# An antibody Fv against a Thermococcus HPr domain-containing protein

Target sequence: MKIRKKVVVKNPEGLHARPASELVKALLGVSSEVYIVYKGMKANAKSILNILSLGVDPGAEVEVIVSGEDAEKVIEIVEGILDGEAKK

Starting Fv, numbered sequentially along each chain: VH: EVQLVESGGGLVQPGGSLRLSCAASGFTSDQYLDHWVRQSPGKGLEWVARIFPYGSTRRYADSVKGRFTISADTSKNTAYLQMNSLRAEDTAIYYCSRRPIREKPGDEYWGQGTLVTVSS VL: DIQMTQSPILLSASVGDRVTITCRASQDVSYLFAWYQQRTNGSPRLLIYSALKLQSGVPSRFSGSRSGTDFTLTISSLQPEDEADYYCQQRWRPPYTFGAGTKVEIK

Structure prediction before any mutation:
Amino acid sequence: MKIRKKVVVKNPEGLHARPASELVKALLGVSSEVYIVYKGMKANAKSILNILSLGVDPGAEVEVIVSGEDAEKVIEIVEGILDGEAKK
Amino acid sequence: EVQLVESGGGLVQPGGSLRLSCAASGFTSDQYLDHWVRQSPGKGLEWVARIFPYGSTRRYADSVKGRFTISADTSKNTAYLQMNSLRAEDTAIYYCSRRPIREKPGDEYWGQGTLVTVSS
Amino acid sequence: DIQMTQSPILLSASVGDRVTITCRASQDVSYLFAWYQQRTNGSPRLLIYSALKLQSGVPSRFSGSRSGTDFTLTISSLQPEDEADYYCQQRWRPPYTFGAGTKVEIK
């Protein structure tokens, strides 16, 4: 099953080092394929280097693409990180 | 055995507070989403809040925002719902539900529910 | 908020009948959609996840389908133990709203 969803990155750190690291760690051992598309560039969300190369700043809109049996759970997790808050 | 057990329900006056607990046991995954869902005769099933403990993200229904706080203690494998400024319309059976990640794709578990009654 | 309009509210049928319950979302929710069963005095039980997929341990007489924003739960041959309330839920966007429910009763 393939799910595509547009998400605005509300995390005040965008998708930079800490949120990118959290995303890769959350997807560890997930069987679904996960991609983030931004400005025509497609990044493997399981690769920290791919994510960082996108240069996603706060307020940007990305497309999240999840393919697999657990796509429903996985897309909710990805959104949670993209919507995350500055740590307090 | 995999189990979720809610506790902390009871009778409370309007404006009062309660803290619900959802104790989990038998789960092997350390990554999951926990939800609180309530059920009342007037409103049926209503999603209340979600926590993803790993990413420290929380979401709330508008009806409870600012009054309820979802939290988790991962060392005790327990989720909490702190309910403040309770109103009569908060009267419901409160269920916790867990969706483990990296288990079977459809895996989802529910507790038995705990009754909260807000009345004078 | 995404509204979930469920019909019928009450369905009375005989053992062996094919039963169909429908749910319409007020906007696109893709396949992020679930069906639940709740028996008297029980907790909700997941039947169908991702609109189409049968949950482990659920009898194969249950199935789900999607056409745009219209979703259907089908029981191919109603059994006595299927007497329950049935709820749909969208899982696309918080608040993750439920339908009002369908009571299925045996004649």

The site centres on a helical stretch of the target, where acidic Glu72, Glu76 and Asp83 lie among Lys73, Ile77, Gly80 and Ile81. The heavy chain also reaches target Ala26, while the light chain covers the strand bearing Met1, Ile3 and Lys5. All structures and binding effects here are model predictions, and experiments might show otherwise.

## The heavy loops along the helix

The first candidate is heavy Gly55→Val + Ser56→Leu + Gly106→Tyr. Gly55 has no stable contact, and the other two graze target Lys87 and Lys73, respectively. The calculation favors it, and it becomes the parent. Val55 now rests on target Ile81 and Tyr106 on Asp70 and Lys73, while Leu56 skims Glu85. Filling space the glycines left empty probably helps, though no mutation is isolated.

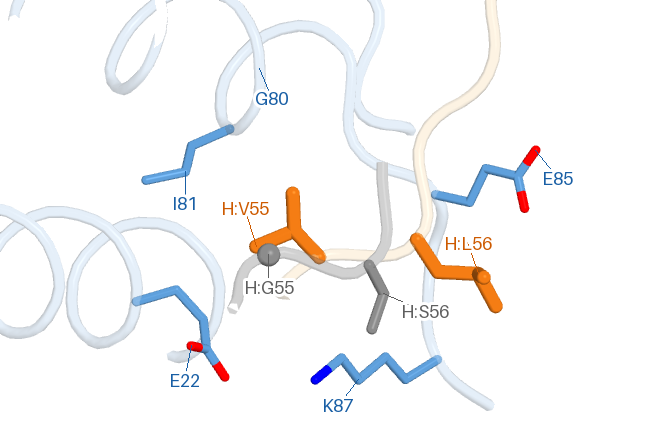
Heavy Gly55→Val + Ser56→Leu, with old side chains gray, new ones orange, and target residues including Ile81 and Glu85 blue. Throughout, dashed lines are the polar contacts of just the one model drawn; the text goes by what most predictions agree on, which may be fewer bonds.

Heavy Leu56→Ile + light Leu32→Ala + light Leu52→Arg shortens a leucine lying against target Ile3 and Glu72; the other two only brush Glu85 and Met1. It is strongly disfavored by the calculation. No reliable pose emerges, so lost packing at light 32 is only a guess.

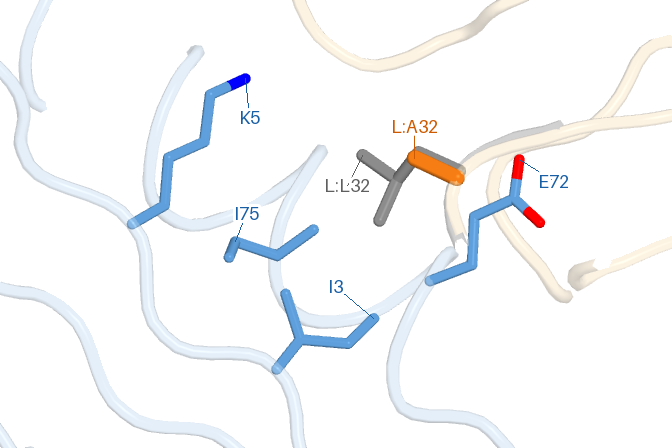
Light Leu32→Ala, overlaid on the parent's pose, near target Ile3 and Glu72.

In heavy Ile101→Leu + Arg102→Lys, the isoleucine starts on target Ile77 and the arginine hydrogen-bonds to the Ala26 and Leu28 backbone. The pair is predicted to improve binding and is carried forward. Lys102 keeps both bonds, and Leu101 spans target Lys73, Glu76 and Ile77, suggesting a closer fit to the helix.

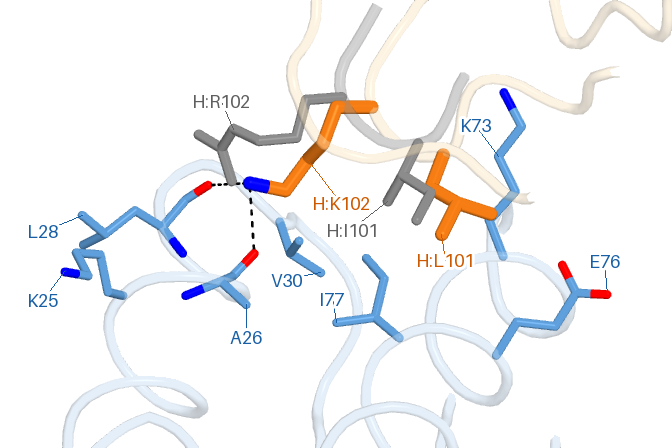
Heavy Ile101→Leu + Arg102→Lys beside target Ala26, Leu28 and Ile77.

Heavy Arg99→Leu + Leu101→Arg replaces that leucine and an arginine salt-bridged to target Glu76. The predicted damage is large. Leu99 meets target Lys73, the pose moves, and Arg101 takes over the backbone bonds of heavy Lys102. Relocating the charge apparently does not make up for the bridge.

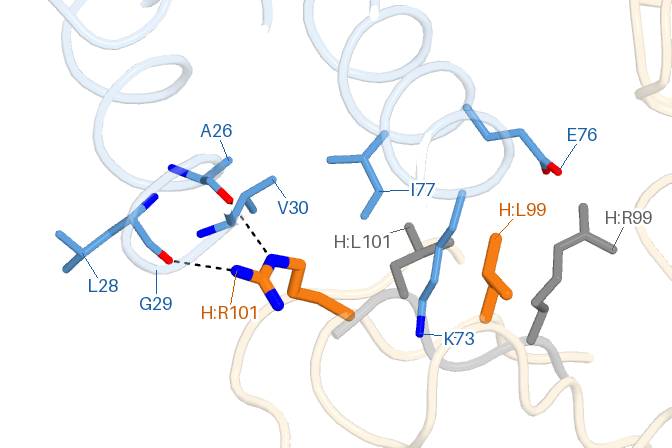
Heavy Arg99→Leu + Leu101→Arg with target Ala26, Lys73 and Glu76.

## Around target Lys73 and Gly80

Heavy Tyr106→Leu + light Leu32→Val alters residues contacting target Lys73 and, on the light side, Ile3, Glu72 and Ile75. It is predicted to be tolerated, and the parent stays. Leu106 still covers target Lys73, while Val32 keeps only Glu72. A new contact between light Trp92 and target Ile3 may compensate.

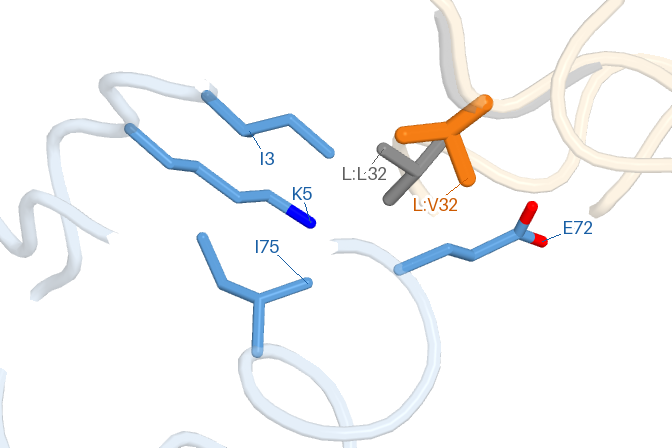
Light Leu32→Val facing target Ile3, Glu72 and Ile75.

Next comes heavy Leu56→Arg + heavy Thr57→Ala + light Trp92→Phe. Leu56 skims target Glu85, Thr57 bonds to the Gly80 backbone and touches Asp83 and Gly84, and Trp92 holds Lys5. Predicted binding is essentially unchanged, so none is kept. Arg56 bridges to target Glu85, perhaps offsetting the hydrogen bond Ala57 cannot make, and Phe92 preserves the Lys5 contacts.

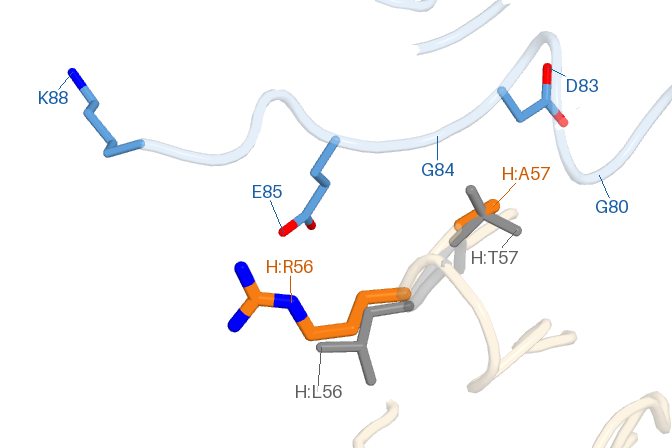
Heavy Leu56→Arg + Thr57→Ala near target Gly80, Asp83 and Glu85.

Heavy Tyr106→Arg + light Tyr49→Phe + light Leu52→Ile changes the ring on target Lys73 and residues grazing Glu72 and Met1. The calculation is indifferent, and the parent stands. Arg106 bonds to target Lys73 through its own backbone, Ile52 settles on Met1, and Phe49 remains marginal. This looks like an even exchange of contacts.

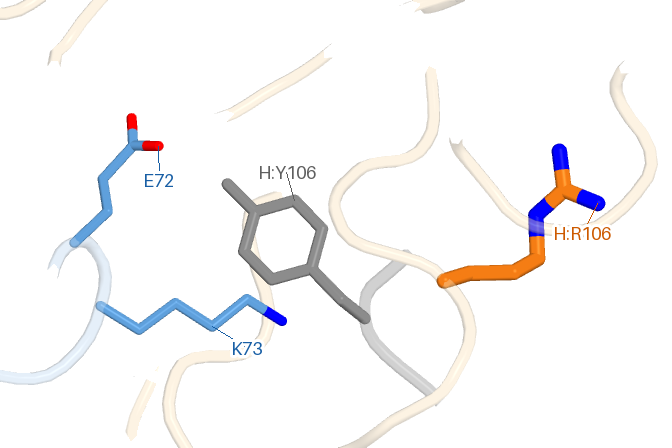
Heavy Tyr106→Arg beside target Glu72 and Lys73.

Heavy Thr57→Pro + Pro100→Gly replaces the threonine bonded to target Gly80 and a proline whose backbone bonds to Lys73. This is predicted to impair binding severely. Pro57 touches target Gly80 without the bond, Gly100 disengages, and the pose changes. Stiffening one loop while loosening another plausibly distorts them.

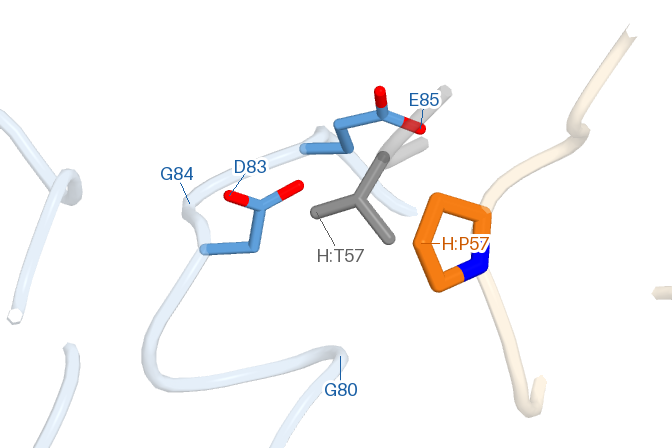
Heavy Thr57→Pro with target Gly80, Asp83 and Gly84.

## The central packing and its flanks

In heavy Phe52→Thr + heavy Tyr106→Gly + light Ser50→Val, the phenylalanine initially covers target Ile77 and Gly80, the tyrosine covers Lys73, and the serine touches Met1 and bonds to Glu72. The calculation disfavors this candidate. In a shifted pose, Thr52 and Gly106 hardly reach the target, and Val50 packs without hydrogen bonds. Both lost bulk and lost polarity could matter.

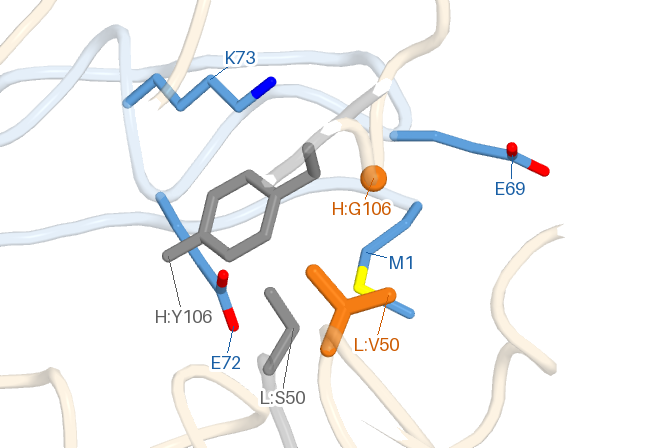
Light Ser50→Val + heavy Tyr106→Gly near target Met1, Glu72 and Lys73.

Heavy Phe52→Val + heavy Thr57→Asp + light Tyr31→Leu removes the same phenylalanine, the threonine at target Gly80 and a ring on Met1. It is predicted to be very damaging. The pose shifts, with Val52 only grazing target Ile77, Asp57 on Gly80 and Leu31 still on Met1. Likely costs are the missing phenyl ring and an acid near target Asp83 and Glu85.

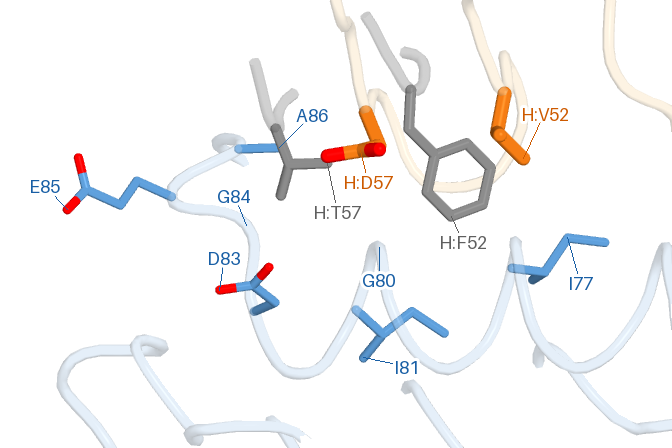
Heavy Phe52→Val + Thr57→Asp against target Ile77, Gly80 and Asp83.

Heavy Tyr54→Leu + Lys104→Leu changes a ring on target Ala26 and a lysine brushing Asp70. The predicted effect is neutral, and neither is retained. Both leucines only graze those partners, suggesting these side chains contribute little.

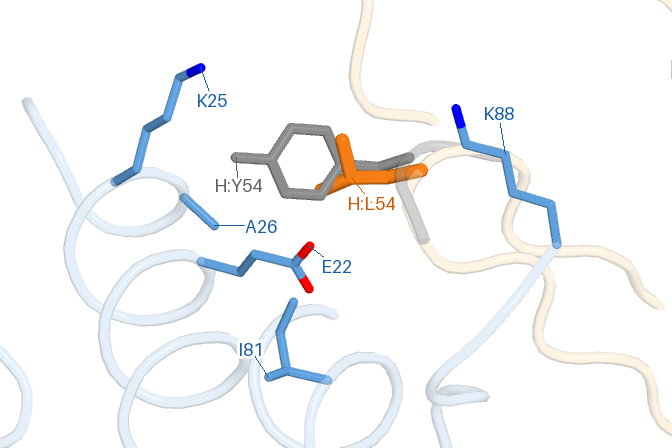
Heavy Tyr54→Leu near target Lys25 and Ala26.

Heavy Leu33→Phe + light Tyr49→Trp enlarges a residue on target Glu76 and a framework residue skimming Glu72. The pair is predicted to impair binding. Phe33 adds target Gly80, but Trp49 finds no lasting contact, and heavy Pro100 and Glu103 lose backbone bonds to target Lys73. The larger rings may displace their neighbours.

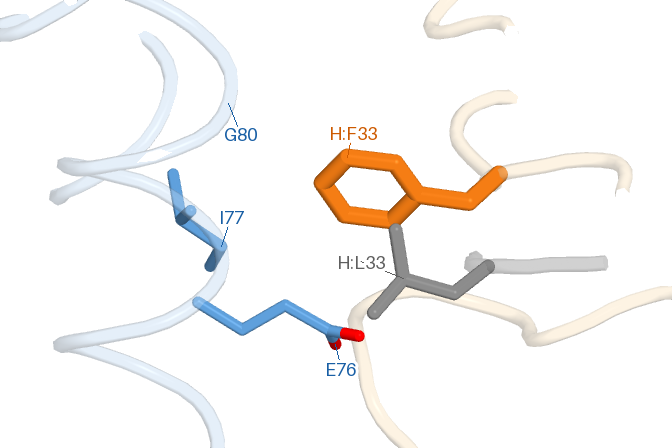
Heavy Leu33→Phe over target Glu76, Ile77 and Gly80.

## Charged contacts and the rim

Heavy Lys102→Gln + light Arg91→Asn neutralizes the donor to the target's Ala26 and Leu28 backbone and a salt-bridge partner of Glu72. The calculation strongly disfavors it. Gln102 keeps only the Ala26 bond, and Asn91 scarcely reaches target Glu72. Either loss could be responsible.

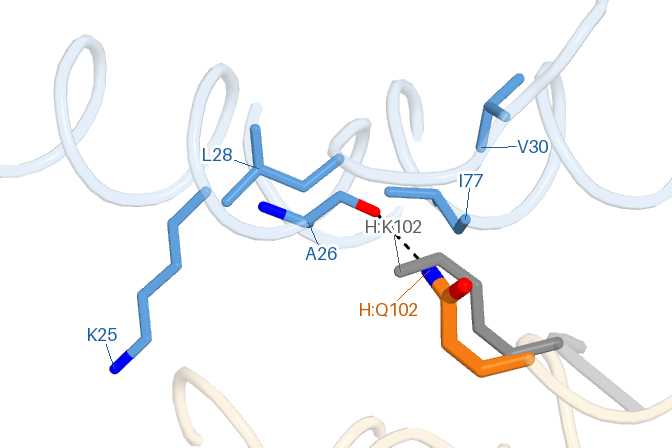
Heavy Lys102→Gln beside target Ala26 and Leu28.

Heavy Tyr54→Leu + Asp107→Lys replaces the ring on target Ala26 and reverses a charge just reaching Lys73. Both are predicted to be tolerated, without displacing the parent. Leu54 brushes target Ala26 and Lys107 has no stable partner, consistent with peripheral roles.

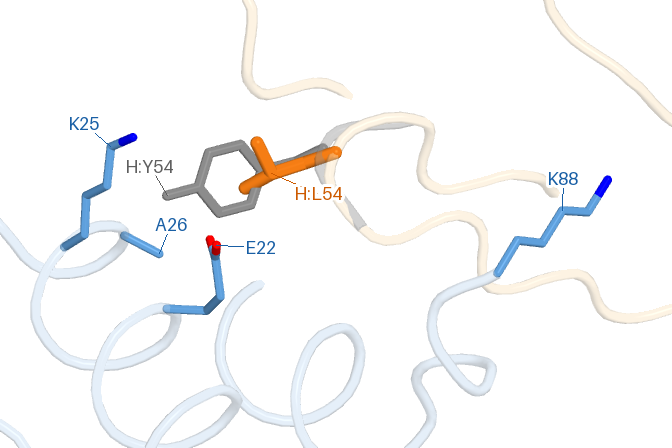
Heavy Tyr54→Leu with target Glu22, Lys25 and Ala26.

Heavy Thr57→Ala + light Pro94→Phe changes the threonine contacting target Gly80, Asp83 and Gly84, and a proline without lasting contact. This is predicted to be advantageous, and both are kept. Ala57 rests on target Asp83, Phe94 grazes Glu79 and Asp83, and the backbones of heavy Leu56 and Arg58 gain bonds to Glu85. The loop may seat better, but Ala57 also appeared in a neutral candidate, so it cannot take sole credit.

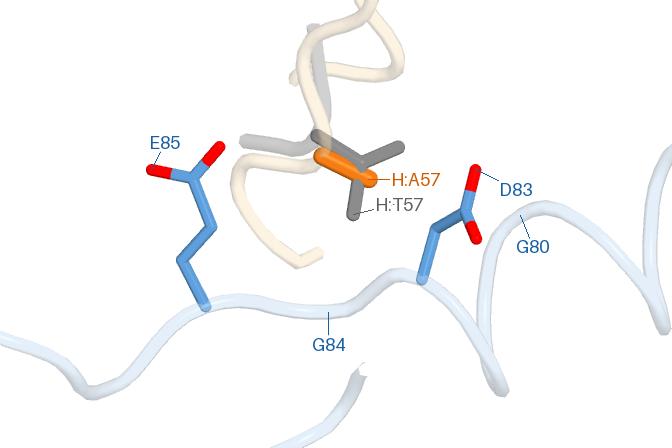
Heavy Thr57→Ala near target Gly80, Asp83 and Glu85.

## The whole interface

That candidate is the best overall, and the calculation favors it greatly over the start. It carries heavy Val55, Leu56, Ala57, Leu101, Lys102 and Tyr106, plus light Phe94.

Final Fv: VH: EVQLVESGGGLVQPGGSLRLSCAASGFTSDQYLDHWVRQSPGKGLEWVARIFPYVLARRYADSVKGRFTISADTSKNTAYLQMNSLRAEDTAIYYCSRRPLKEKPYDEYWGQGTLVTVSS VL: DIQMTQSPILLSASVGDRVTITCRASQDVSYLFAWYQQRTNGSPRLLIYSALKLQSGVPSRFSGSRSGTDFTLTISSLQPEDEADYYCQQRWRFPYTFGAGTKVEIK

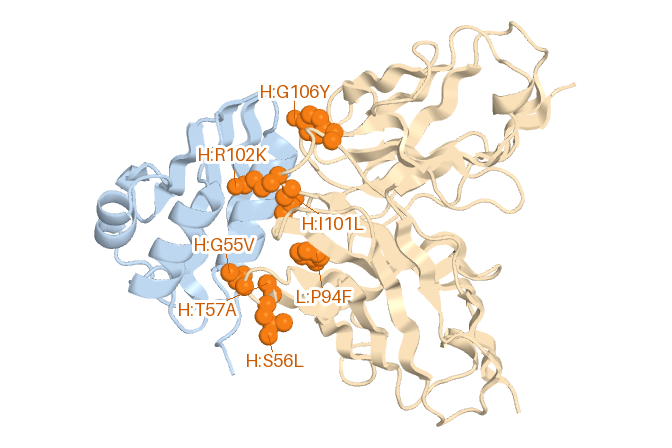
The final complex, target pale blue and binder pale orange, with side chains that differ from the start as orange spheres.

Because mutations came in groups, individual preferences remain inferences. The predictions favor arginines at heavy 99 and light 91, facing target Glu76 and Glu72, and a long cationic donor at heavy 102 for the target's Ala26 and Leu28 backbone. They favor an aromatic at heavy 52, with aliphatic residues at heavy 33, 55 and 101 along the helix. Heavy 106 appears to need a substantial side chain near target Lys73, heavy 57 a small neutral one, and light 50 a small polar one.

Heavy 54, 104 and 107 look permissive. The predictions argue against removing the central charges, shrinking heavy 52, enlarging heavy 33 and light 49 together, or introducing proline or aspartate at heavy 57, glycine at heavy 100 or alanine at light 32.